# Substitutions in a nanobody designed against a BolA-like protein

The target was a BolA-like protein from Betaproteobacteria: MKPTPEALLQRLKQHFPDAHITVQDDSHHHRGHAGAAGGAGHFAVTLVSPVFAGLPTVRRHRLVYDAVADWMPHRIHALSIRAEVPGN

The starting binder was a nanobody (VHH): EVKLVESGGGLVQPGGSLRLSCAASGSGFILLLMGWYRQTPGKQRDLVADITSGGSTDYGDSVKGRFTISRDNTKNTVYLQMNSLKPEDTAVYYCYGLTDESVVYWGQGTQVTVSS

Residues are numbered sequentially along each chain, not by an antibody scheme. All structures, and the effect of every sequence change, were computed rather than measured.

The site combined a helical face of the target, from Val58 to Ala69, with a neighbouring strand, from Ala78 to Arg82. In the starting model the binder's CDR3 lay along that strand, with the backbones of Ser102 and Val104 hydrogen-bonded to target Ile81 and Leu79, respectively. The binder's framework covered much of the helix: its Asp50 and Asp58 formed salt bridges with target Arg62, and its Tyr37 and Trp106 joined CDR3 residues Tyr96 and Val104 around target Tyr65.

1. The first mutant was Val103→Tyr + Tyr105→Ile, at CDR3 positions that had rested against Ser80 and Ala78, respectively, on the target strand. The pair was predicted to impair binding, so the starting design remained the running best. The mutant could not be placed reliably on the target, which left no new contacts to inspect. Either substitution may have disturbed the fit along the strand.

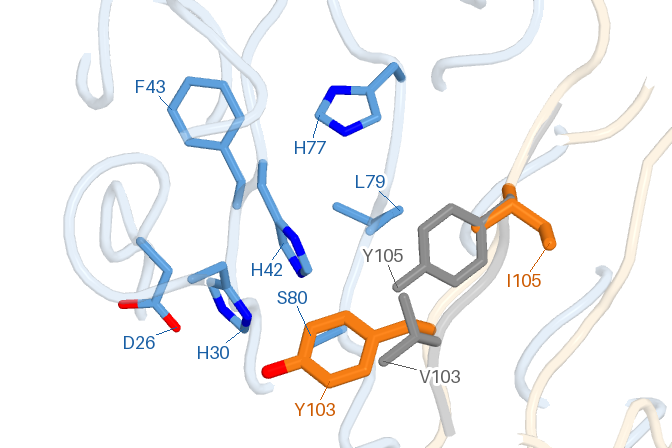
Val103→Tyr + Tyr105→Ile laid onto the earlier design's pose, with old side chains in gray, new ones in orange and target residues, including His42, His77 and Ser80, in blue. Throughout, dashed lines are the polar contacts of just the one model drawn; only those that persist from model to model count as bonds in the text.

2. Tyr96→Leu + Val104→Ile altered the binder residues around target Tyr65. Both had touched it, Tyr96 with a hydrogen bond as well, and Val104 had paired with the backbone of target Leu79. This mutant was predicted to improve binding and became the running best. Both new side chains still met Tyr65 and the backbone pairing survived, but the hydrogen bond from position 96 was gone. That bond was apparently dispensable, and branched aliphatic groups may have fitted the ring more snugly, although neither substitution could be credited alone.

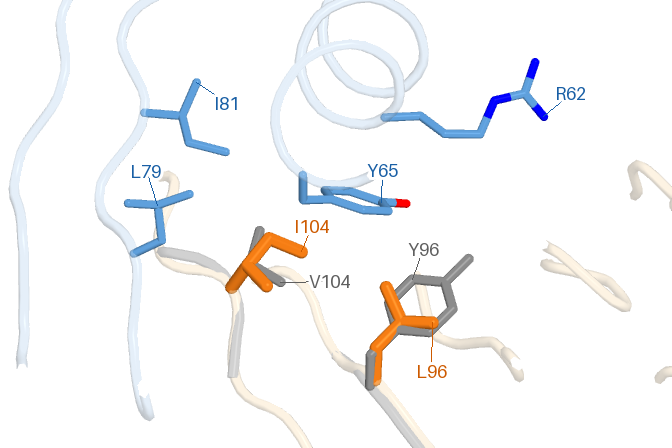
Tyr96→Leu + Val104→Ile, with target Arg62, Tyr65, Leu79 and Ile81.

3. Leu98→Gln put a neutral amide where the binder's leucine had leaned on Val58 and His61 of the target helix. It was predicted to impair binding and was dropped. No dependable arrangement of the complex emerged. Glutamine may have given up the leucine's nonpolar contact without making a good interaction in return.

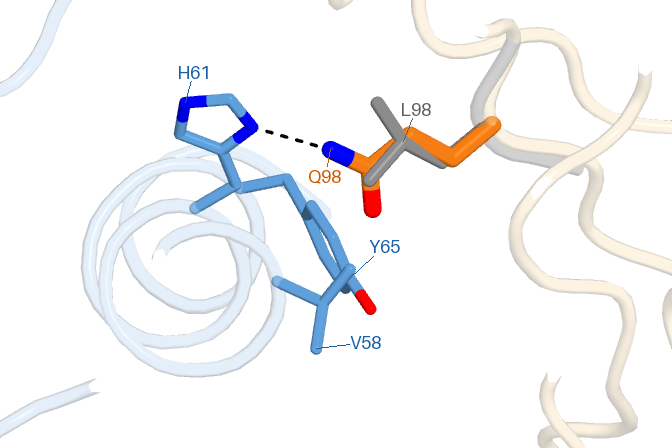
Leu98→Gln beside target Val58, His61 and Tyr65.

4. Ser102→Phe added an aromatic ring to a binder residue whose contact had been a main-chain hydrogen bond with target Ile81. The substitution was predicted to impair binding severely, and serine stayed. The binder's position became uncertain, so I could only infer that a rigid, bulky ring was hard to accommodate at this end of the strand pairing.

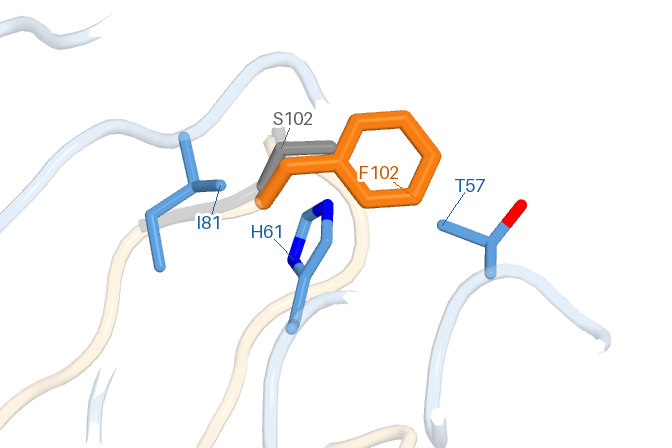
Ser102→Phe, with target Thr57, His61 and Ile81.

5. Leu98→Tyr replaced the leucine lying against target Val58 and His61 with a phenol. This was predicted to impair binding greatly, leaving the running best unchanged. There was no trustworthy model of the contacts, but the ring was plausibly too large to sit comfortably against the helix.

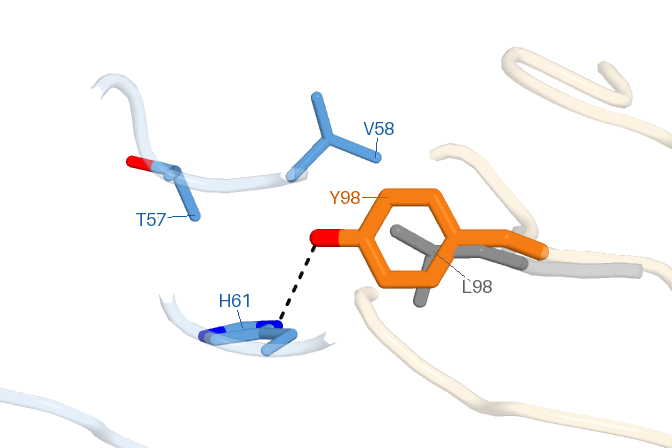
Leu98→Tyr near target Thr57, Val58 and His61.

6. Leu98→Ile kept the size and hydrophobicity of the side chain facing target Val58 and His61, and moved its branch to the β-carbon. The change was predicted to impair binding sharply and was not kept. The complex was too uncertain to explain why. Hydrophobicity alone was evidently insufficient here, and branching next to the backbone may have strained the CDR3 conformation.

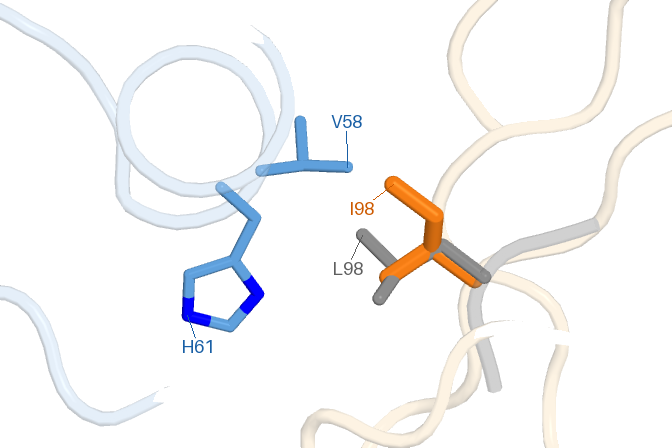
Leu98→Ile, with target Val58 and His61.

7. Leu33→Pro + Ser102→Tyr changed CDR1 and CDR3 together. In the running best, binder Leu33 had only grazed target Tyr65, while Ser102 had bonded to the backbone of target Ile81. The combination was predicted to impair binding severely and was discarded. It gave no reliable bound structure. Tyrosine may have shared phenylalanine's difficulty at 102, but proline, which lacks a backbone NH, could also have distorted the nanobody.

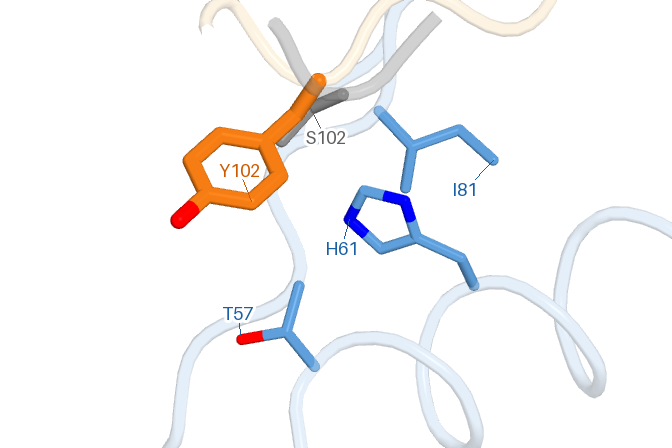
The Ser102→Tyr substitution, with target Thr57, His61 and Ile81.

8. Val103→Phe enlarged the binder side chain that had sat against target Ser80. It was predicted to impair binding strongly, so valine was retained. Although no contacts could be assigned with confidence, this single substitution suggested that a ring fitted poorly over the strand, which may also have contributed to the first mutant's result.

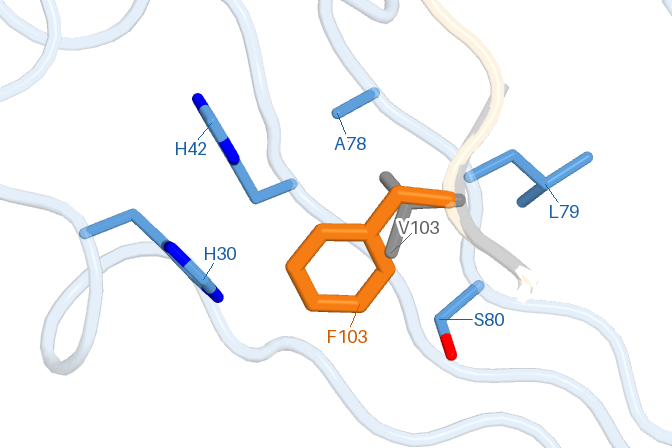
Val103→Phe among target His30, His42, Ala78, Leu79 and Ser80.

9. Ile104→Gly removed a binder side chain that had contacted target Tyr65, at a residue paired with the backbone of target Leu79. The removal was predicted to impair binding greatly and was not carried forward. The binder no longer had a well-defined placement. Glycine can make the same backbone hydrogen bonds, so the likely costs were lost nonpolar contact and a floppier strand.

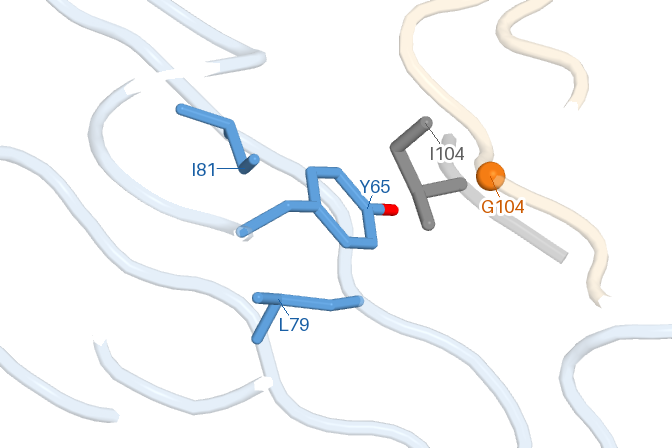
Ile104→Gly, with target Tyr65, Leu79 and Ile81.

10. Ile104→Met put a longer, unbranched side chain at that same position beside target Tyr65 and Leu79. This was predicted to impair binding, and isoleucine stayed. Methionine preserved both the Tyr65 contact and the backbone bond, and binder Arg45 gained a contact with target Asp70, so the contacts did not explain the loss. The stiffer, β-branched isoleucine may have supported an extended backbone better.

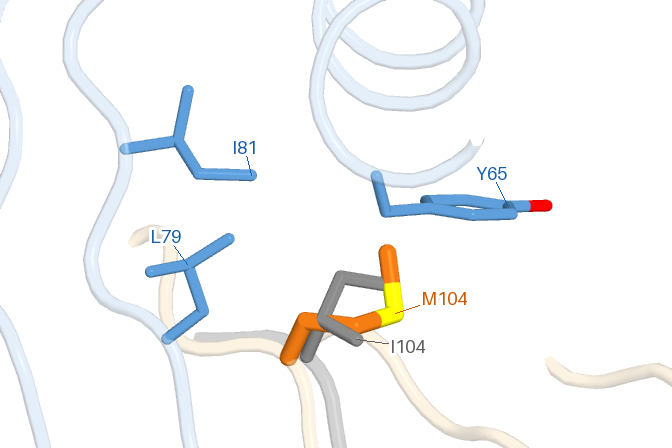
Ile104→Met beside target Tyr65, Leu79 and Ile81.

11. Leu96→Phe + Val103→Met enlarged the binder residues touching target Tyr65 and Ser80, respectively. Together they were predicted to impair binding severely, and neither was kept. The bound geometry was unresolved and their effects could not be separated. Position 96 had housed a ring in the starting design, whereas enlarging 103 had already fared badly, so I tentatively suspected the methionine.

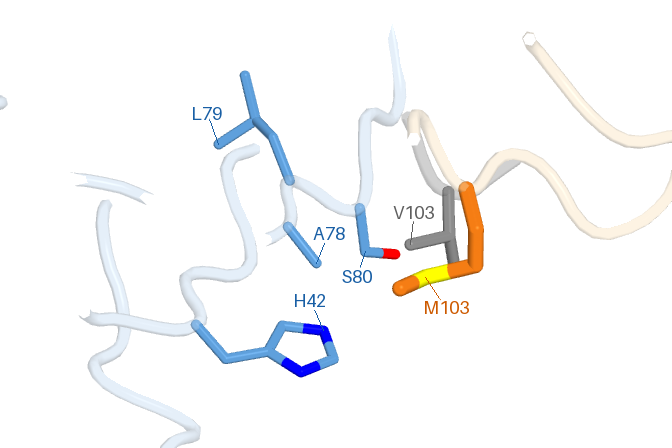
The Val103→Met substitution, with target His42, Ala78, Leu79 and Ser80.

12. Leu98→Asp placed a short acidic side chain where leucine had contacted target Val58 and His61. It was predicted to improve binding greatly, and this mutant became the running best. Asp98 gave up Val58 but stayed against His61 and formed a hydrogen bond to it, while binder Ile104 gained contacts with target His61 and Ile81. A compact carboxylate probably had a suitable reach for the imidazole and let CDR3 settle closer. The longer, neutral glutamine had not helped, so polarity alone seemed insufficient.

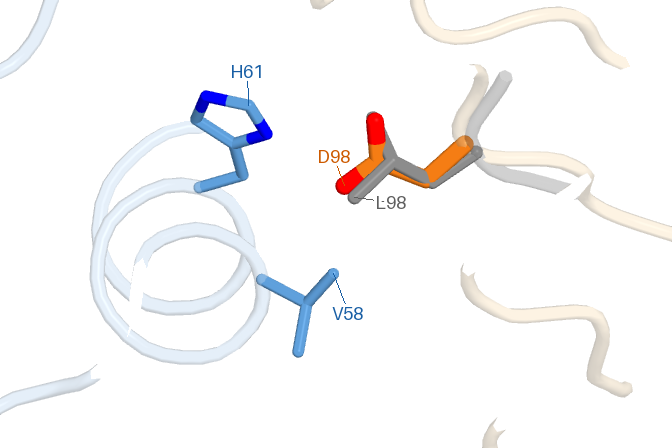
Leu98→Asp, with target Val58 and His61.

13. Leu32→Lys + Ser102→Glu introduced opposite charges into the binder. Leu32 had just brushed target Val58, and Ser102 had made its backbone bond to target Ile81. The pair was predicted to improve binding and was carried forward as the running best. Lys32 remained as marginal to Val58 as leucine had been. Glu102 kept the backbone bond and lay against target Thr57, His61 and Arg82, with a hydrogen bond to His61 and a salt bridge to Arg82. These contacts pointed to the flexible glutamate, which could reach polar partners where rings had apparently not fitted, but no mutant isolated its contribution.

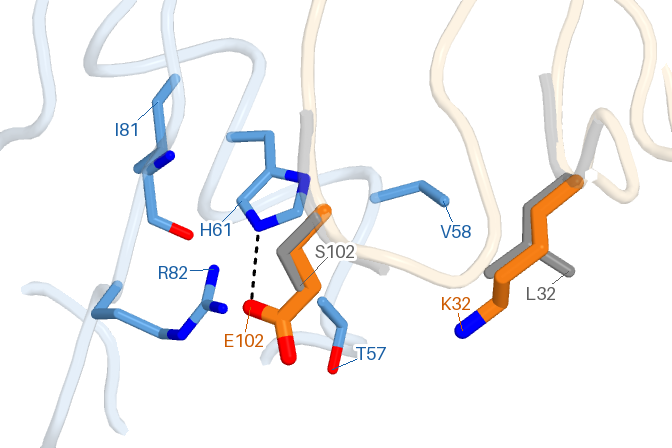
Leu32→Lys + Ser102→Glu, with target Thr57, Val58, His61, Ile81 and Arg82.

14. Tyr105→Leu exchanged the binder ring covering target Ala78 for a smaller aliphatic group. The exchange was predicted to impair binding, so tyrosine remained. Leucine still touched Ala78, but binder Glu102 lost its contact with target Thr57 and its hydrogen bond to His61, and binder Trp106 parted from target Ala69. The tyrosine may therefore have helped to seat the whole segment.

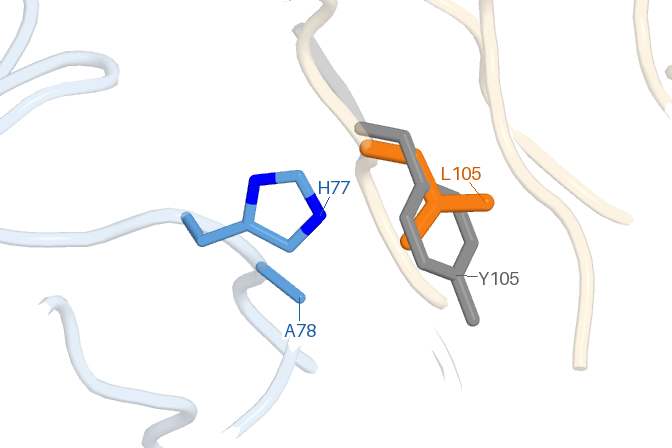
Tyr105→Leu beside target His77 and Ala78.

15. Asp98→Phe replaced the binder carboxylate hydrogen-bonded to target His61 with a nonpolar ring. It was predicted to impair binding strongly, and aspartate was kept. Phenylalanine contacted target Val58 and His61 without the hydrogen bond, and binder Leu47 gained a contact with target Arg62. Meanwhile, binder Glu102 and Trp106 lost the same interactions as in the previous mutant. Added nonpolar contact apparently could not repay the loss of polar bonds around His61.

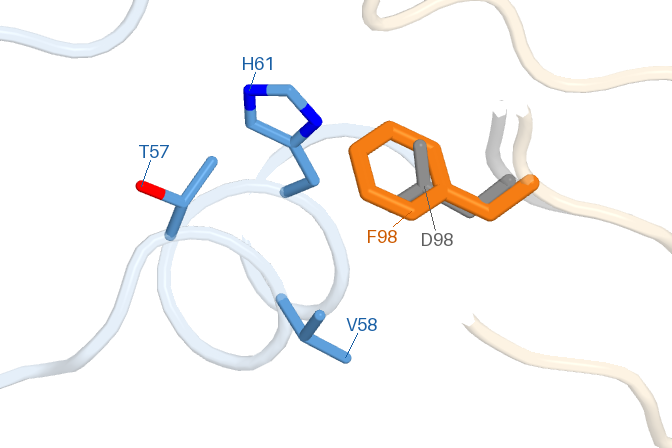
Asp98→Phe, with target Thr57, Val58 and His61.

16. Leu33→Glu + Val103→His put polar groups at binder positions that, in the running best, had rested on target Val58 and Ser80, respectively. This mutant was predicted to impair binding severely and was set aside. No reliable complex was obtained. A charge beside the nonpolar Val58 could have been costly, as could another ring at 103, and the result did not distinguish between them.

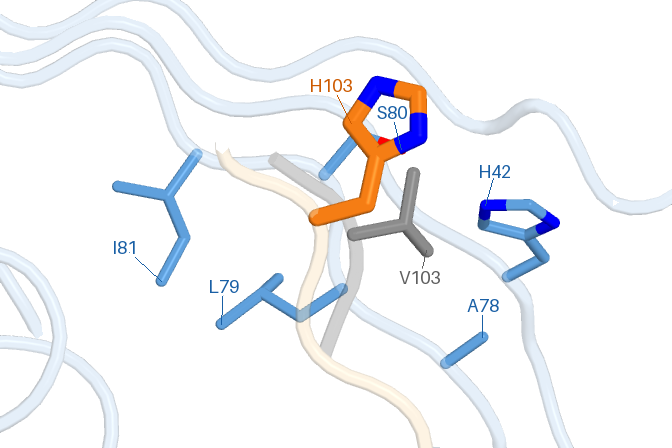
The Val103→His substitution among target His42, Ala78, Leu79, Ser80 and Ile81.

The best design overall was mutant 13, which carried Leu32→Lys + Tyr96→Leu + Leu98→Asp + Ser102→Glu + Val104→Ile. Its interface was modelled with confidence, and together these substitutions were predicted to improve binding greatly over the start.

Its sequence was: EVKLVESGGGLVQPGGSLRLSCAASGSGFILKLMGWYRQTPGKQRDLVADITSGGSTDYGDSVKGRFTISRDNTKNTVYLQMNSLKPEDTAVYYCLGDTDEEVIYWGQGTQVTVSS

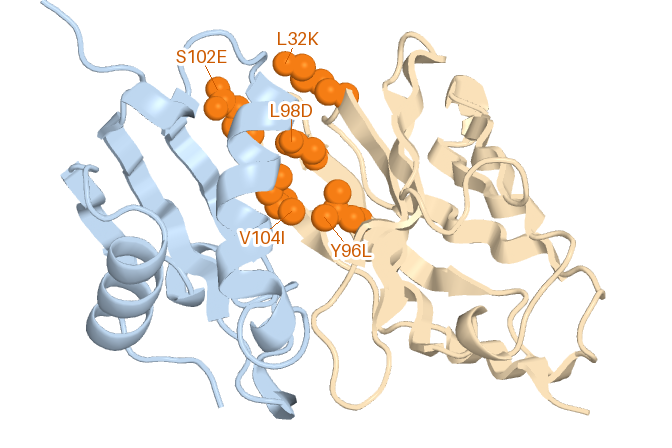
The whole final complex, with the target in pale blue, the binder in pale orange and the side chains that differ from the start as orange spheres.

Against this target, the predictions favored a CDR3 that paired its backbone with target Leu79 and Ile81 and offered acidic side chains to the nearby polar patch. The clearest preference was for a short aspartate at binder position 98, facing target His61. Glutamate at 102, tested only alongside Lys32, bridged target His61 and Arg82. Around target Tyr65, the favored combination was aliphatic Leu96 with β-branched Ile104, while the target strand was best matched by a small valine at 103 and a tyrosine at 105.

The framework also carried part of the final modelled interface, although its preferences were not tested. Binder Asp50 formed salt bridges with target Arg59 and Arg62, and binder Asp58 with Arg62. Binder Tyr37 met target Tyr65 and Asp66, binder Arg45 and Trp106 engaged target Ala69 and Met72, and binder Glu1 hydrogen-bonded to target His30 and His77.

In the binder, the predictions disfavored aromatic rings at 98, 102 and 103, glutamine or isoleucine at 98, glycine or methionine at 104, and leucine at 105. They favored keeping the nonpolar contacts closely fitted and giving target His61 and Arg82 acidic partners of suitable length.